A tryptophan on a β-strand, with a phenylalanine and several leucines for company, is the most distinctive feature of this site on a transthyretin-like family protein from Cylicocyclus nassatus. The binder is an antibody Fv. All structures and changes in binding described here come from prediction, not measurement.

Target, possibly one domain of the protein: MLYFVLFTALIVSAGSHKITVKGKFHCGKSSNATVFMELSEKDVFVEDLLNWKLVSANGEFEIHGEDDEYFSIQPYLRIRHNCNEEQMEQFYDFGRRKGEEVVDMGDIELQREYQ

Starting Fv: VH: EVQLLESGGGLVQPGGSLRLSCAVSGITVSDSDMNWVRQAPGKGLEWIGIIRNNGNTYYATWAKGRFTISRDNSKNTVYLQMNSLRAEDTAVYYCARPIRDDYVTGGLALWGQGTLVTVSS VL: DIQMTQSPSSVSASVGDRVTITCQSSPSSSKVVYSWYQQKPGKAPKLLIYEVITLQSGVPSRFSGSGSGTDFTLTISSLQPEDFATYYCGGDDRSRRTATFGGGTKVEIK

Structure prediction before any mutation:
């Protein structure tokens, strides 16, 4: 019993949870467009901002966040841009994560097309 | 159309108390965060505090203990209770609503016209 | 509470000039988000820019925001007669759930 309790305590006392989100935005030939990125963590009671960043709408991005939780975090990314000549907002939910995680979103097209 | 209307300003003696009201129309007050901001004559803007849509309140360090924000949902109204008033509390007091309430979004998009509080003997 | 240092305190400018106003937070934090306001005498402040770069509805495109790290900038690309006003930056401290304004910049006719 004592050894089981010590083992459980060591697991529960793990440090911060870290997330890195990376990828590449595409906005056609509009080289001057900018994306506001906001990396946040969901909580049942309070949503917490982890980080924000301005990046090119045509280029690679990387954003880091860290939060102190015992078990896991629920990270999501919100972006705002005007690549389509009006303000657009998009959300990306990464689900529950723990420890140190890297999320590669790959290529993200910001232009809206009707097909 | 959402509108904010402050009231309850006036002349008060030092050491006195005053309760300001922010009447909200066009939305349900409990669905919105609401801020109080003041501006002394000829001076800049000074943030006082916020009541969140969930009812939690947060204050500038200087305002804690003297100023209290509350809400009456049945009257669709937010209040600022000010106690132990001093000459430096003389200002126009505004209520203001952020551009978004649902997430970590800043910017006070909608302001009332303000109500003047004068603290003088 | 964070402090917002805004400069310059005033600008004397002519119609058509490019005007740049700067704001710094202290301490710097990845959890502070910035906005810009315009205020004319006797009026409530008007939100110009939120989330550092996003123009509020109805704000002319001559206004723009930029910045990163510790320095944030409001730019008026070609000053118009209606732009003579006082401008404030605002910082929203998401970790403490508090906000702070800069000291203001008065833009005056030269």
């Amino acid at each position: 019993m004592l050894y089981f309790v010590l083992f459980t305590a060591l697991i529960v006392s793990a440090g911060s949870h870290k997330i890195t989100v990376k990828g590449k935005f595409h906005c056609g030939k509009s080289s001057n467009a900018t994306v506001f990125m906001e990396l946040s963590e969901k909580d049942v009671f309070v949503e917490d901002l982890l980080n924000w960043k301005l990046v090119s709408a045509n280029g690679e991005f990387e954003i880091h966040g860290e939060d102190d939780e015992y078990f896991s975090i629920q990270p999501y990314l919100r972006i705002r841009h005007n690549c389509n000549e009006e303000q657009m907002e998009q959300f990306y939910d990464f689900g529950r994560r723990k420890g140190e995680e890297v999320v590669d979103m790959g290529d993200i097209e910001l232009q809206r097309e009707y097909q | 159309e959402v509108q904010l209307l402050e009231s309850g300003g006036g002349l008060v003696q030092p050491g006195g108390s005053l309760r300001l009201s922010c009447a909200v129309s066009g939305i349900t007050v409990s669905d919105s965060d609401m801020n109080w901001v003041r501006q002394a004559p000829g001076k800049g803007l000074e943030w006082i505090g916020i009541i969140r849509n969930n009812g939690n309140t947060y204050y500038a360090t200087w305002a804690k203990g003297r100023f209290t924000i509350s809400r009456d949902n049945s009257k669709n109204t937010v209040y600022l209770q000010m106690n132990s008033l001093r000459a430096e509390d003389t200002a126009v007091y505004y209520c203001a609503r952020p551009i978004r309430d649902d997430y970590v979004t800043g910017g006070l998009a909608l302001w009332g016209q303000g109500t003047l509080v004068t603290v003088s003997s | 509470d964070i402090q917002m240092t805004q400069s310059p305190s005033s600008v004397s400018a002519s119609v058509g000039d490019r005007v740049t106003i700067t704001c710094q937070s202290s301490p710097s934090s990845s959890k502070v988000v910035y906005s810009w306001y315009q205020q004319k005498p006797g009026k409530a402040p008007k939100l110009l820019i939120y989330e550092v770069i996003t123009l509020q509805s109805g704000v002319p495109s001559r206004f723009s925001g930029s910045g990163s790290g510790t320095d944030f900038t409001l730019t008026i690309s070609s000053l118009q007669p209606e732009d003579f006003a006082t401008y404030y930056c605002g910082g929203d401290d998401r970790s403490r759930r508090t906000a702070t304004f800069g000291g203001g910049t008065k833009v005056e006719i030269k």

Heavy-chain residues carry the prefix H:, light-chain residues L:, and target residues none; numbering runs sequentially along each chain. At the start, the light chain makes most of the contacts, with CDR-L1 lying along L49 to W52 and CDR-L2 reaching F36, L54, R78 and R80.

## Step 1: L:E51Y and L:L55H

Together these swaps are predicted to diminish binding sharply. L:E51, in CDR-L2, rests on F36 and forms salt bridges with R78 and R80, while L:L55 only grazes Q87. The variant has no reliable pose. Putting a bulky neutral ring in place of a carboxylate beside arginines is the likelier cause, although the swaps are not separated.

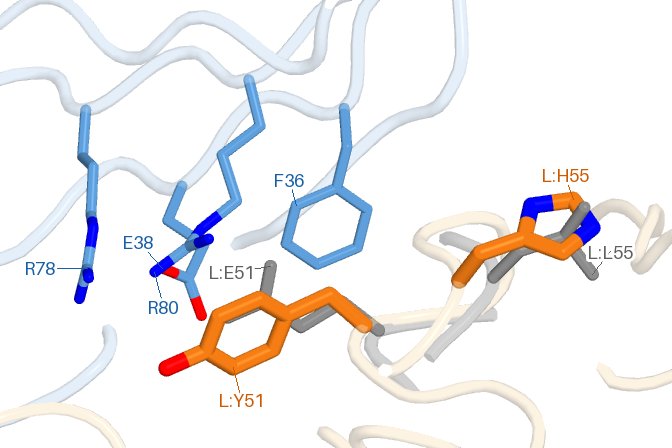
L:E51Y and L:L55H near F36, E38, R78 and R80, with old side chains gray, new ones orange and target residues blue. In every panel, a dashed line is a polar contact in that particular model; the text goes by what most predictions agree on, which may be fewer bonds.

## Step 2: H:R100H and L:V32N

This pair is predicted to diminish binding greatly. H:R100, in CDR-H3, pairs with E89 despite lying near the positive R80, and L:V32, in CDR-L1, hydrogen-bonds through the backbone to W52. No dependable pose emerges. A mostly neutral histidine may forfeit the salt bridge, or asparagine may alter the shape of its loop.

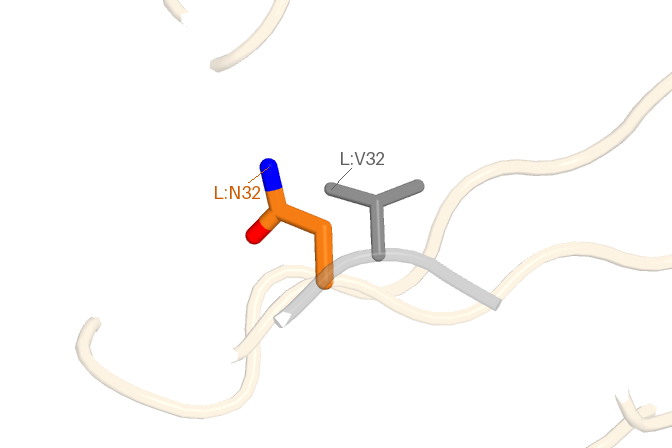
L:V32N, with no target residue close enough to draw.

## Step 3: H:Y103Q

Predicted binding is essentially unchanged. The CDR-H3 tyrosine lies against F91, whereas glutamine just brushes E38. Elsewhere, L:S30 gains a backbone hydrogen bond to W52, and H:D102 approaches the like-charged E47. These changes may cancel, or the F91 contact may be worth little. The starting design is kept.

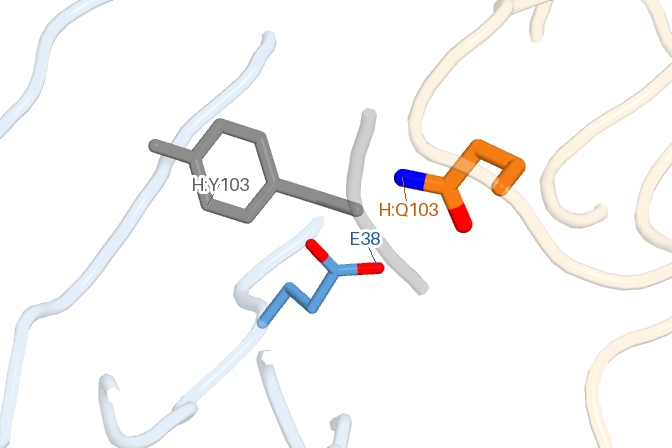
H:Y103Q near E38, with the old binder laid onto the new pose.

## Step 4: L:Y34A

This swap is predicted to boost binding. The CDR-L1 tyrosine packs against W52, yet alanine makes no lasting target contact. L:E51 also loses its unfavorable proximity to E38, while L:R97 loses a salt bridge with D48. Removing the ring may let neighboring residues settle better, which would make this a contact that costs more than it earns. L:A34 joins the best design so far.

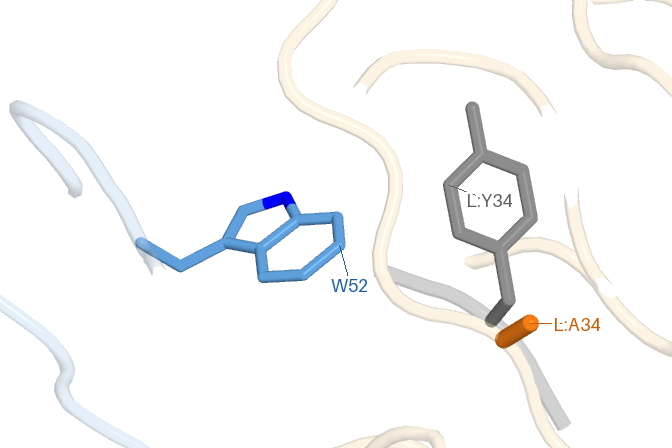
L:Y34A beside W52.

## Step 5: L:V33F and L:I53S

A large drop in binding is predicted. L:V33 sits against F36 and W52, and L:I53, in CDR-L2, covers T34 and L54. The variant cannot be placed with confidence. Phenylalanine may crowd the target's aromatic rings, while serine removes hydrophobic surface; either could be responsible.

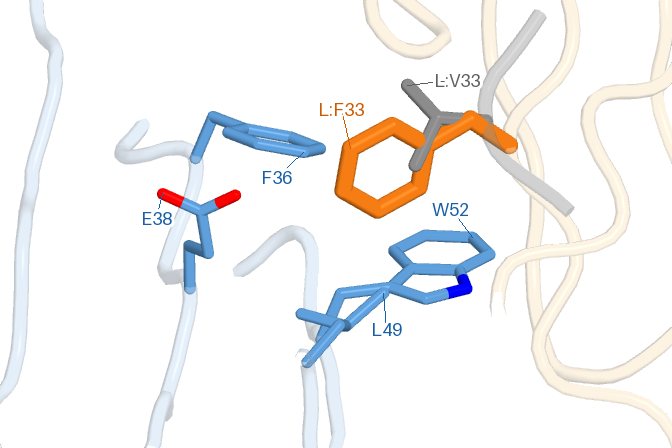
L:V33F among F36, E38, L49 and W52.

## Step 6: L:E51D and L:R97H

The combination is predicted to boost binding. The shorter aspartate keeps the F36 contact and the R78 salt bridge but gives up R80. In CDR-L3, arginine's hydrogen bond to the E47 backbone gives way to a histidine that packs against V46 and hydrogen-bonds to D48. H:R100 also leaves the vicinity of R80, plausibly easing repulsion, and L:K31 loosens from L49. This step cannot divide the credit, and both swaps are carried forward.

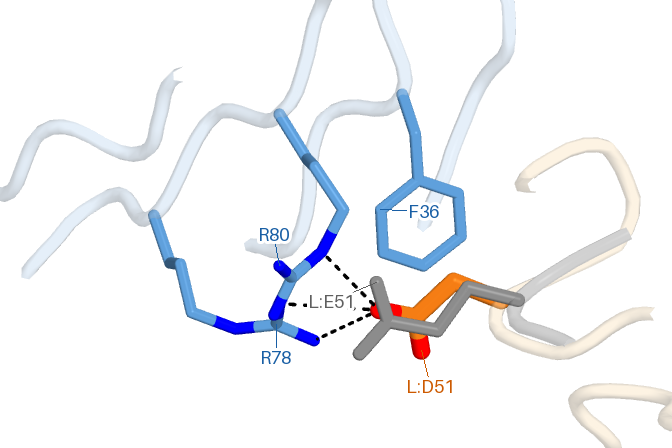
L:E51D with F36, R78 and R80.

## Step 7: L:D51G

On its own, this swap is predicted to diminish binding severely. Glycine has no side chain to lay against F36 or pair with R78, and no credible pose remains. The aspartate appears to be an anchor in this design, although glycine could also make CDR-L2 too flexible.

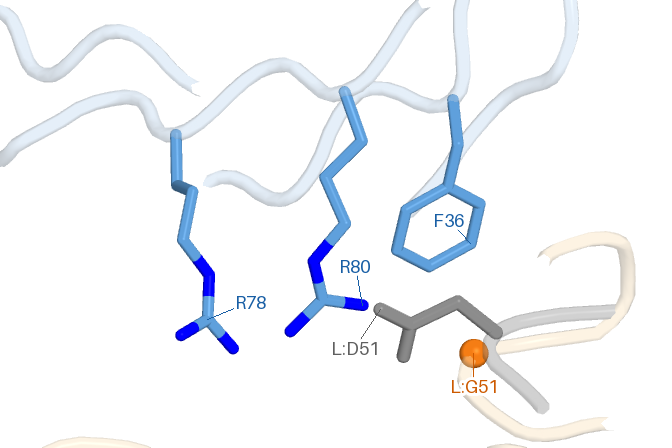
L:D51G with F36, R78 and R80.

## Step 8: H:L108S and L:V52L

These swaps are predicted to diminish binding by a wide margin. Position H:108 makes no persistent target contact with either side chain. At L:52, leucine keeps valine's contacts with F36 and W52 and adds L54. However, L:V33 loses W52, L:R94 loses L49, L:H97 loses its bond to D48, and H:R100 nears R78, with L:K31 regaining L49 as the only compensation. The longer leucine may wedge the surfaces apart, or serine may weaken CDR-H3 from within.

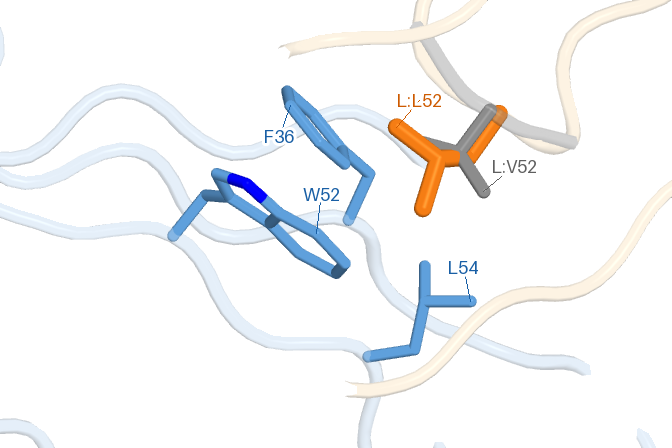
L:V52L against F36, W52 and L54.

## Step 9: H:Y103I and L:K31Y

Here the two swaps are predicted to diminish binding. H:I103 lies against R78, where the tyrosine met F91. L:Y31 packs along L49, L50 and N51, which the lysine only skims. Meanwhile the hydrogen bond from L:H97 to D48 disappears. The added packing may come at the expense of CDR-L3's fit, but neither swap can be singled out.

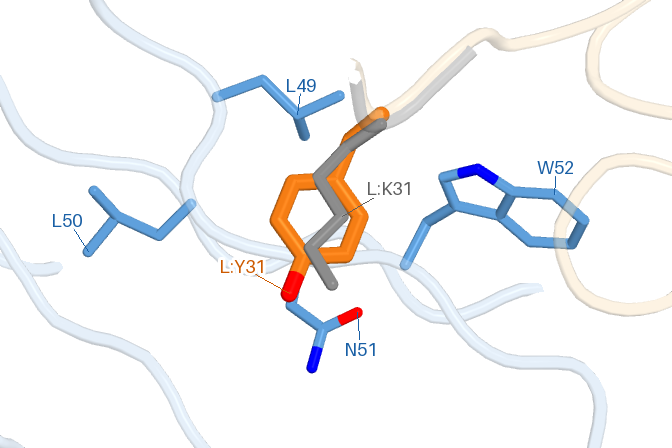
L:K31Y alongside L49, L50, N51 and W52.

## Step 10: H:T105Q and L:R94V

This pair is predicted to diminish binding substantially. H:T105 makes only glancing contact with R78, and glutamine has no stable partner. L:R94, in CDR-L3, does more: though near R78, it forms a salt bridge with E38 and packs against L49. Valine instead meets W52, in a different pose. Losing a side chain that serves both an acid and a hydrophobic residue plausibly explains the shift.

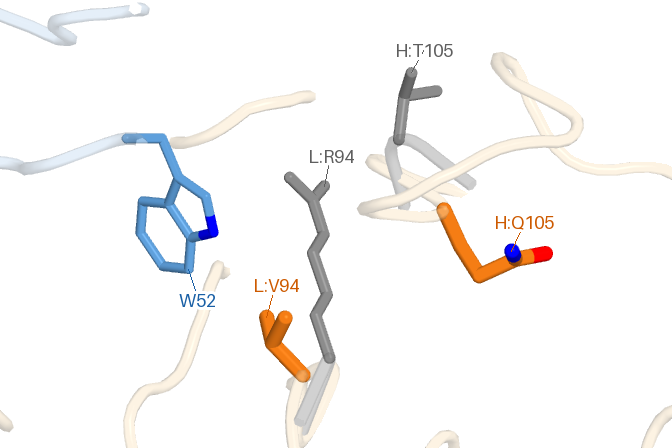
L:R94V and H:T105Q with W52, the old binder laid onto the new pose.

## Step 11: L:S30N

This swap is predicted to leave binding about where it is. Serine at this CDR-L1 position has no consistent partner, while asparagine hydrogen-bonds to the L50 backbone and touches N51. L:K31 also settles onto L49 and L50. The new polar contact may merely replace bonds to water. The best design so far keeps its serine.

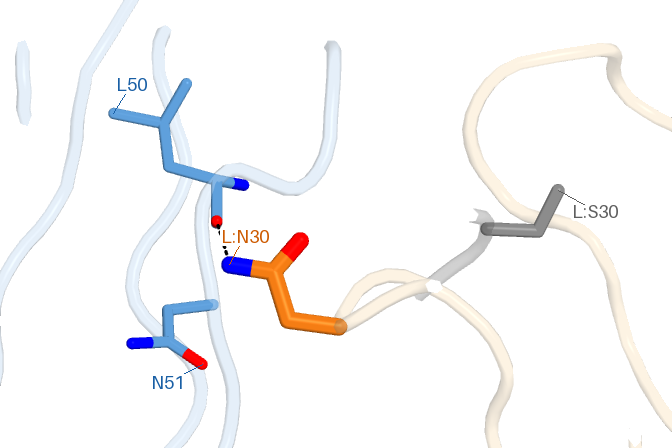
L:S30N with L50 and N51, the old binder laid onto the new pose.

## Step 12: L:D51E

Restoring glutamate is predicted to diminish binding. It retains F36 and R78 and regains the R80 salt bridge, and L:K31 returns to L49. But H:R100 now lies close to both target arginines, L:Y50 loses its packing on R80, and L:H97 loses its bond to D48. Since the charge is the same, the extra methylene seems to impose a poorer overall fit. This suggests that aspartate contributed to the gain in step 6.

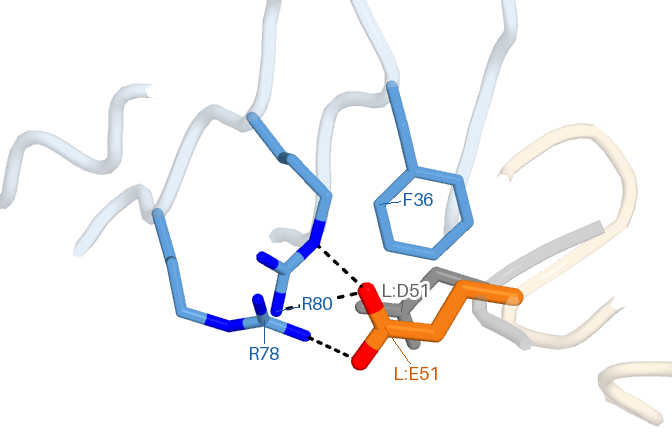
L:D51E with F36, R78 and R80.

## Step 13: H:Y103R and L:D51N

The prediction is a steep fall in binding. The swaps replace the ring that meets F91 and the carboxylate that pairs with R78, leaving no trustworthy pose. Asparagine preserves aspartate's size without its charge, and the new arginine adds positive charge near an already basic patch. Both changes could work against the approach to R78 and R80.

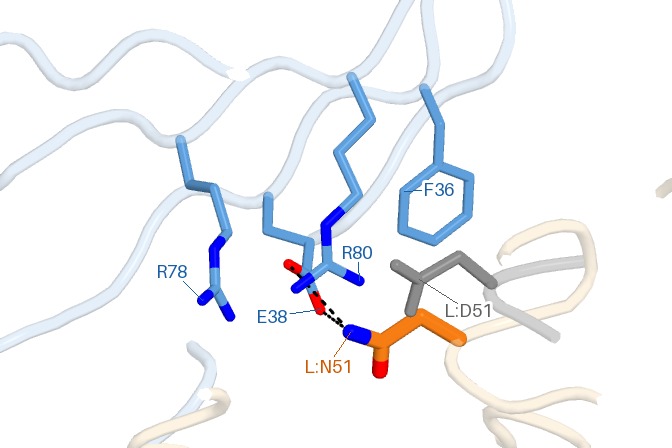
L:D51N among F36, E38, R78 and R80.

## Step 14: L:L55V and L:R94L

Together these are predicted to diminish binding drastically. L:L55 has no regular target contact, whereas L:R94 engages E38 and L49. The variant's pose is uncertain. Leucine can offer hydrophobic surface but no salt bridge, so the result echoes step 10, although again the arginine is not changed alone.

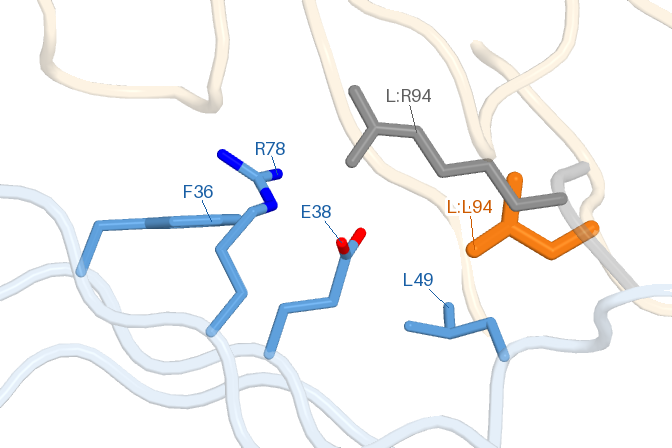
L:R94L with F36, E38, L49 and R78, the variant laid onto the earlier design's pose.

## Step 15: L:D51Y and L:I53L

These CDR-L2 swaps are predicted to diminish binding heavily. Aspartate engages F36 and R78, and isoleucine fits against T34, F36 and L54; afterward, no convincing pose is found. As in step 1, tyrosine removes the charge at L:51 and adds bulk. Leucine's different branching may also matter.

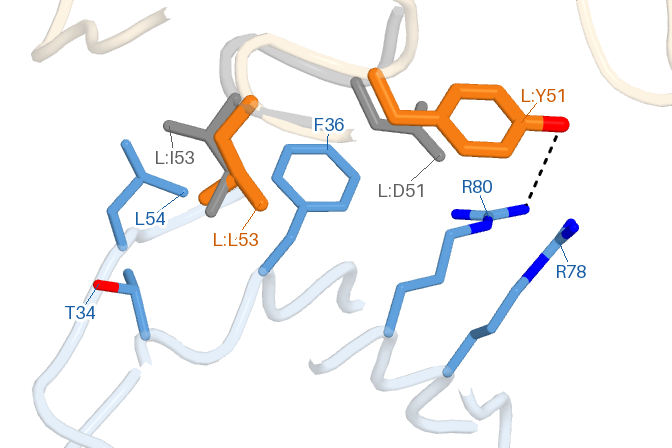
L:D51Y and L:I53L facing T34, F36, L54, R78 and R80.

## Step 16: L:V32K and L:S95Q

This combination is predicted to diminish binding. Lysine retains the hydrogen bond to W52, as is reasonable for a bond made through the backbone. In CDR-L3, serine lightly touches D48 and L49, and glutamine only D48. Such small changes in contact do not explain the loss.

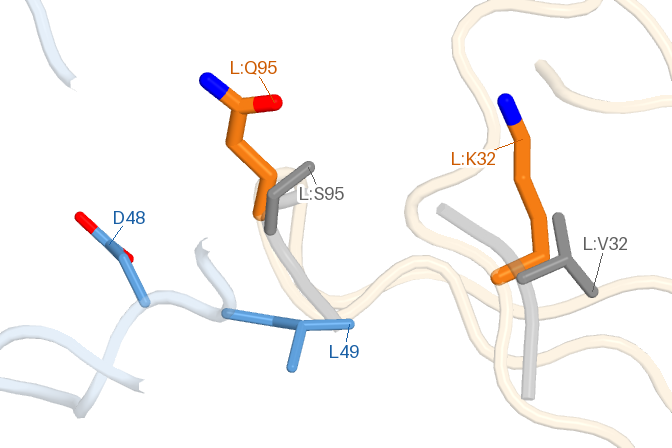
L:S95Q and L:V32K, with D48 and L49.

## Step 17: L:S30N and L:T54W

This pair is predicted to boost binding. L:N30 packs against N51. In CDR-L2, threonine touches just Q87, but tryptophan spreads across F36, R80, H81, N82 and Q87. Its broad ring suits both an aromatic neighbor and the flat faces of arginine and amide groups. L:K31 also regains L49. The gain comes even though L:D51 loses its R78 salt bridge and H:R100 nears R78 and R80. Because L:S30N alone makes little difference in step 11, the tryptophan probably supplies most of the benefit. Both swaps are kept.

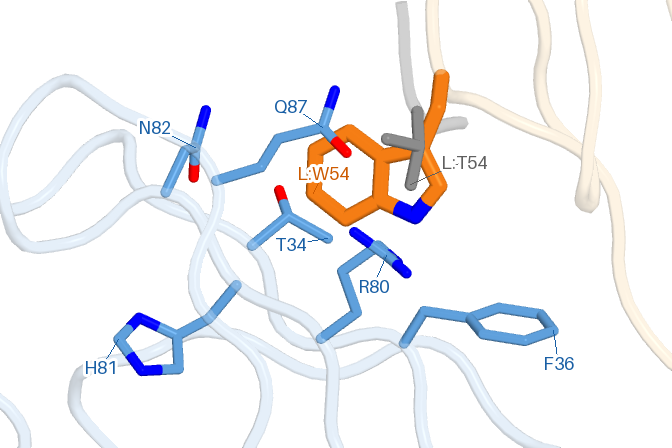
L:T54W with T34, F36, R80, H81, N82 and Q87.

## What the target asks of a binder

The best design overall carries L:S30N, L:Y34A, L:E51D, L:T54W and L:R97H. It is predicted to bind far better than the start, with moderate confidence in the modelled interface.

Final Fv: VH: EVQLLESGGGLVQPGGSLRLSCAVSGITVSDSDMNWVRQAPGKGLEWIGIIRNNGNTYYATWAKGRFTISRDNSKNTVYLQMNSLRAEDTAVYYCARPIRDDYVTGGLALWGQGTLVTVSS VL: DIQMTQSPSSVSASVGDRVTITCQSSPSSNKVVASWYQQKPGKAPKLLIYDVIWLQSGVPSRFSGSGSGTDFTLTISSLQPEDFATYYCGGDDRSRHTATFGGGTKVEIK

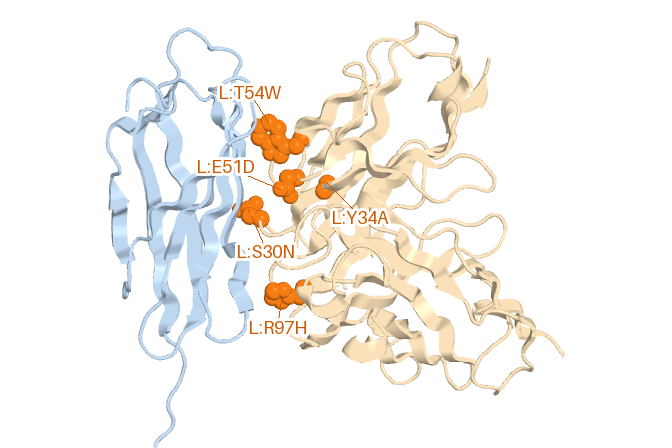
The final complex, with the target pale blue, the binder pale orange and side chains that differ from the start as orange spheres.

The predictions favor a close hydrophobic fit over F36, W52 and L54. Branched aliphatic side chains at L:33, L:52 and L:53 provide it, supported by framework L:F72 and the backbone hydrogen bond from L:V32 to W52. Alanine is preferred to tyrosine at L:34, while L:54 has room for a large aromatic ring reaching toward R80 and Q87.

Among the polar positions, the predictions favor a short acid at L:51, arginine at L:94 to engage E38 and L49, and histidine at L:97 to meet D48, though the last two are never tested alone. In the final model, H:D102 supplies the salt bridge to R78 and H:Y103 hydrogen-bonds to S40 and Y76. L:D51 stays on F36, so its value may lie in fit as well as charge.

The changes to avoid, by these predictions, are neutralizing or lengthening L:D51 and, on the evidence of paired swaps, making L:94 purely hydrophobic or enlarging the valines at L:33 and L:52. An added contact is favored only when the rest of the interface can accommodate it.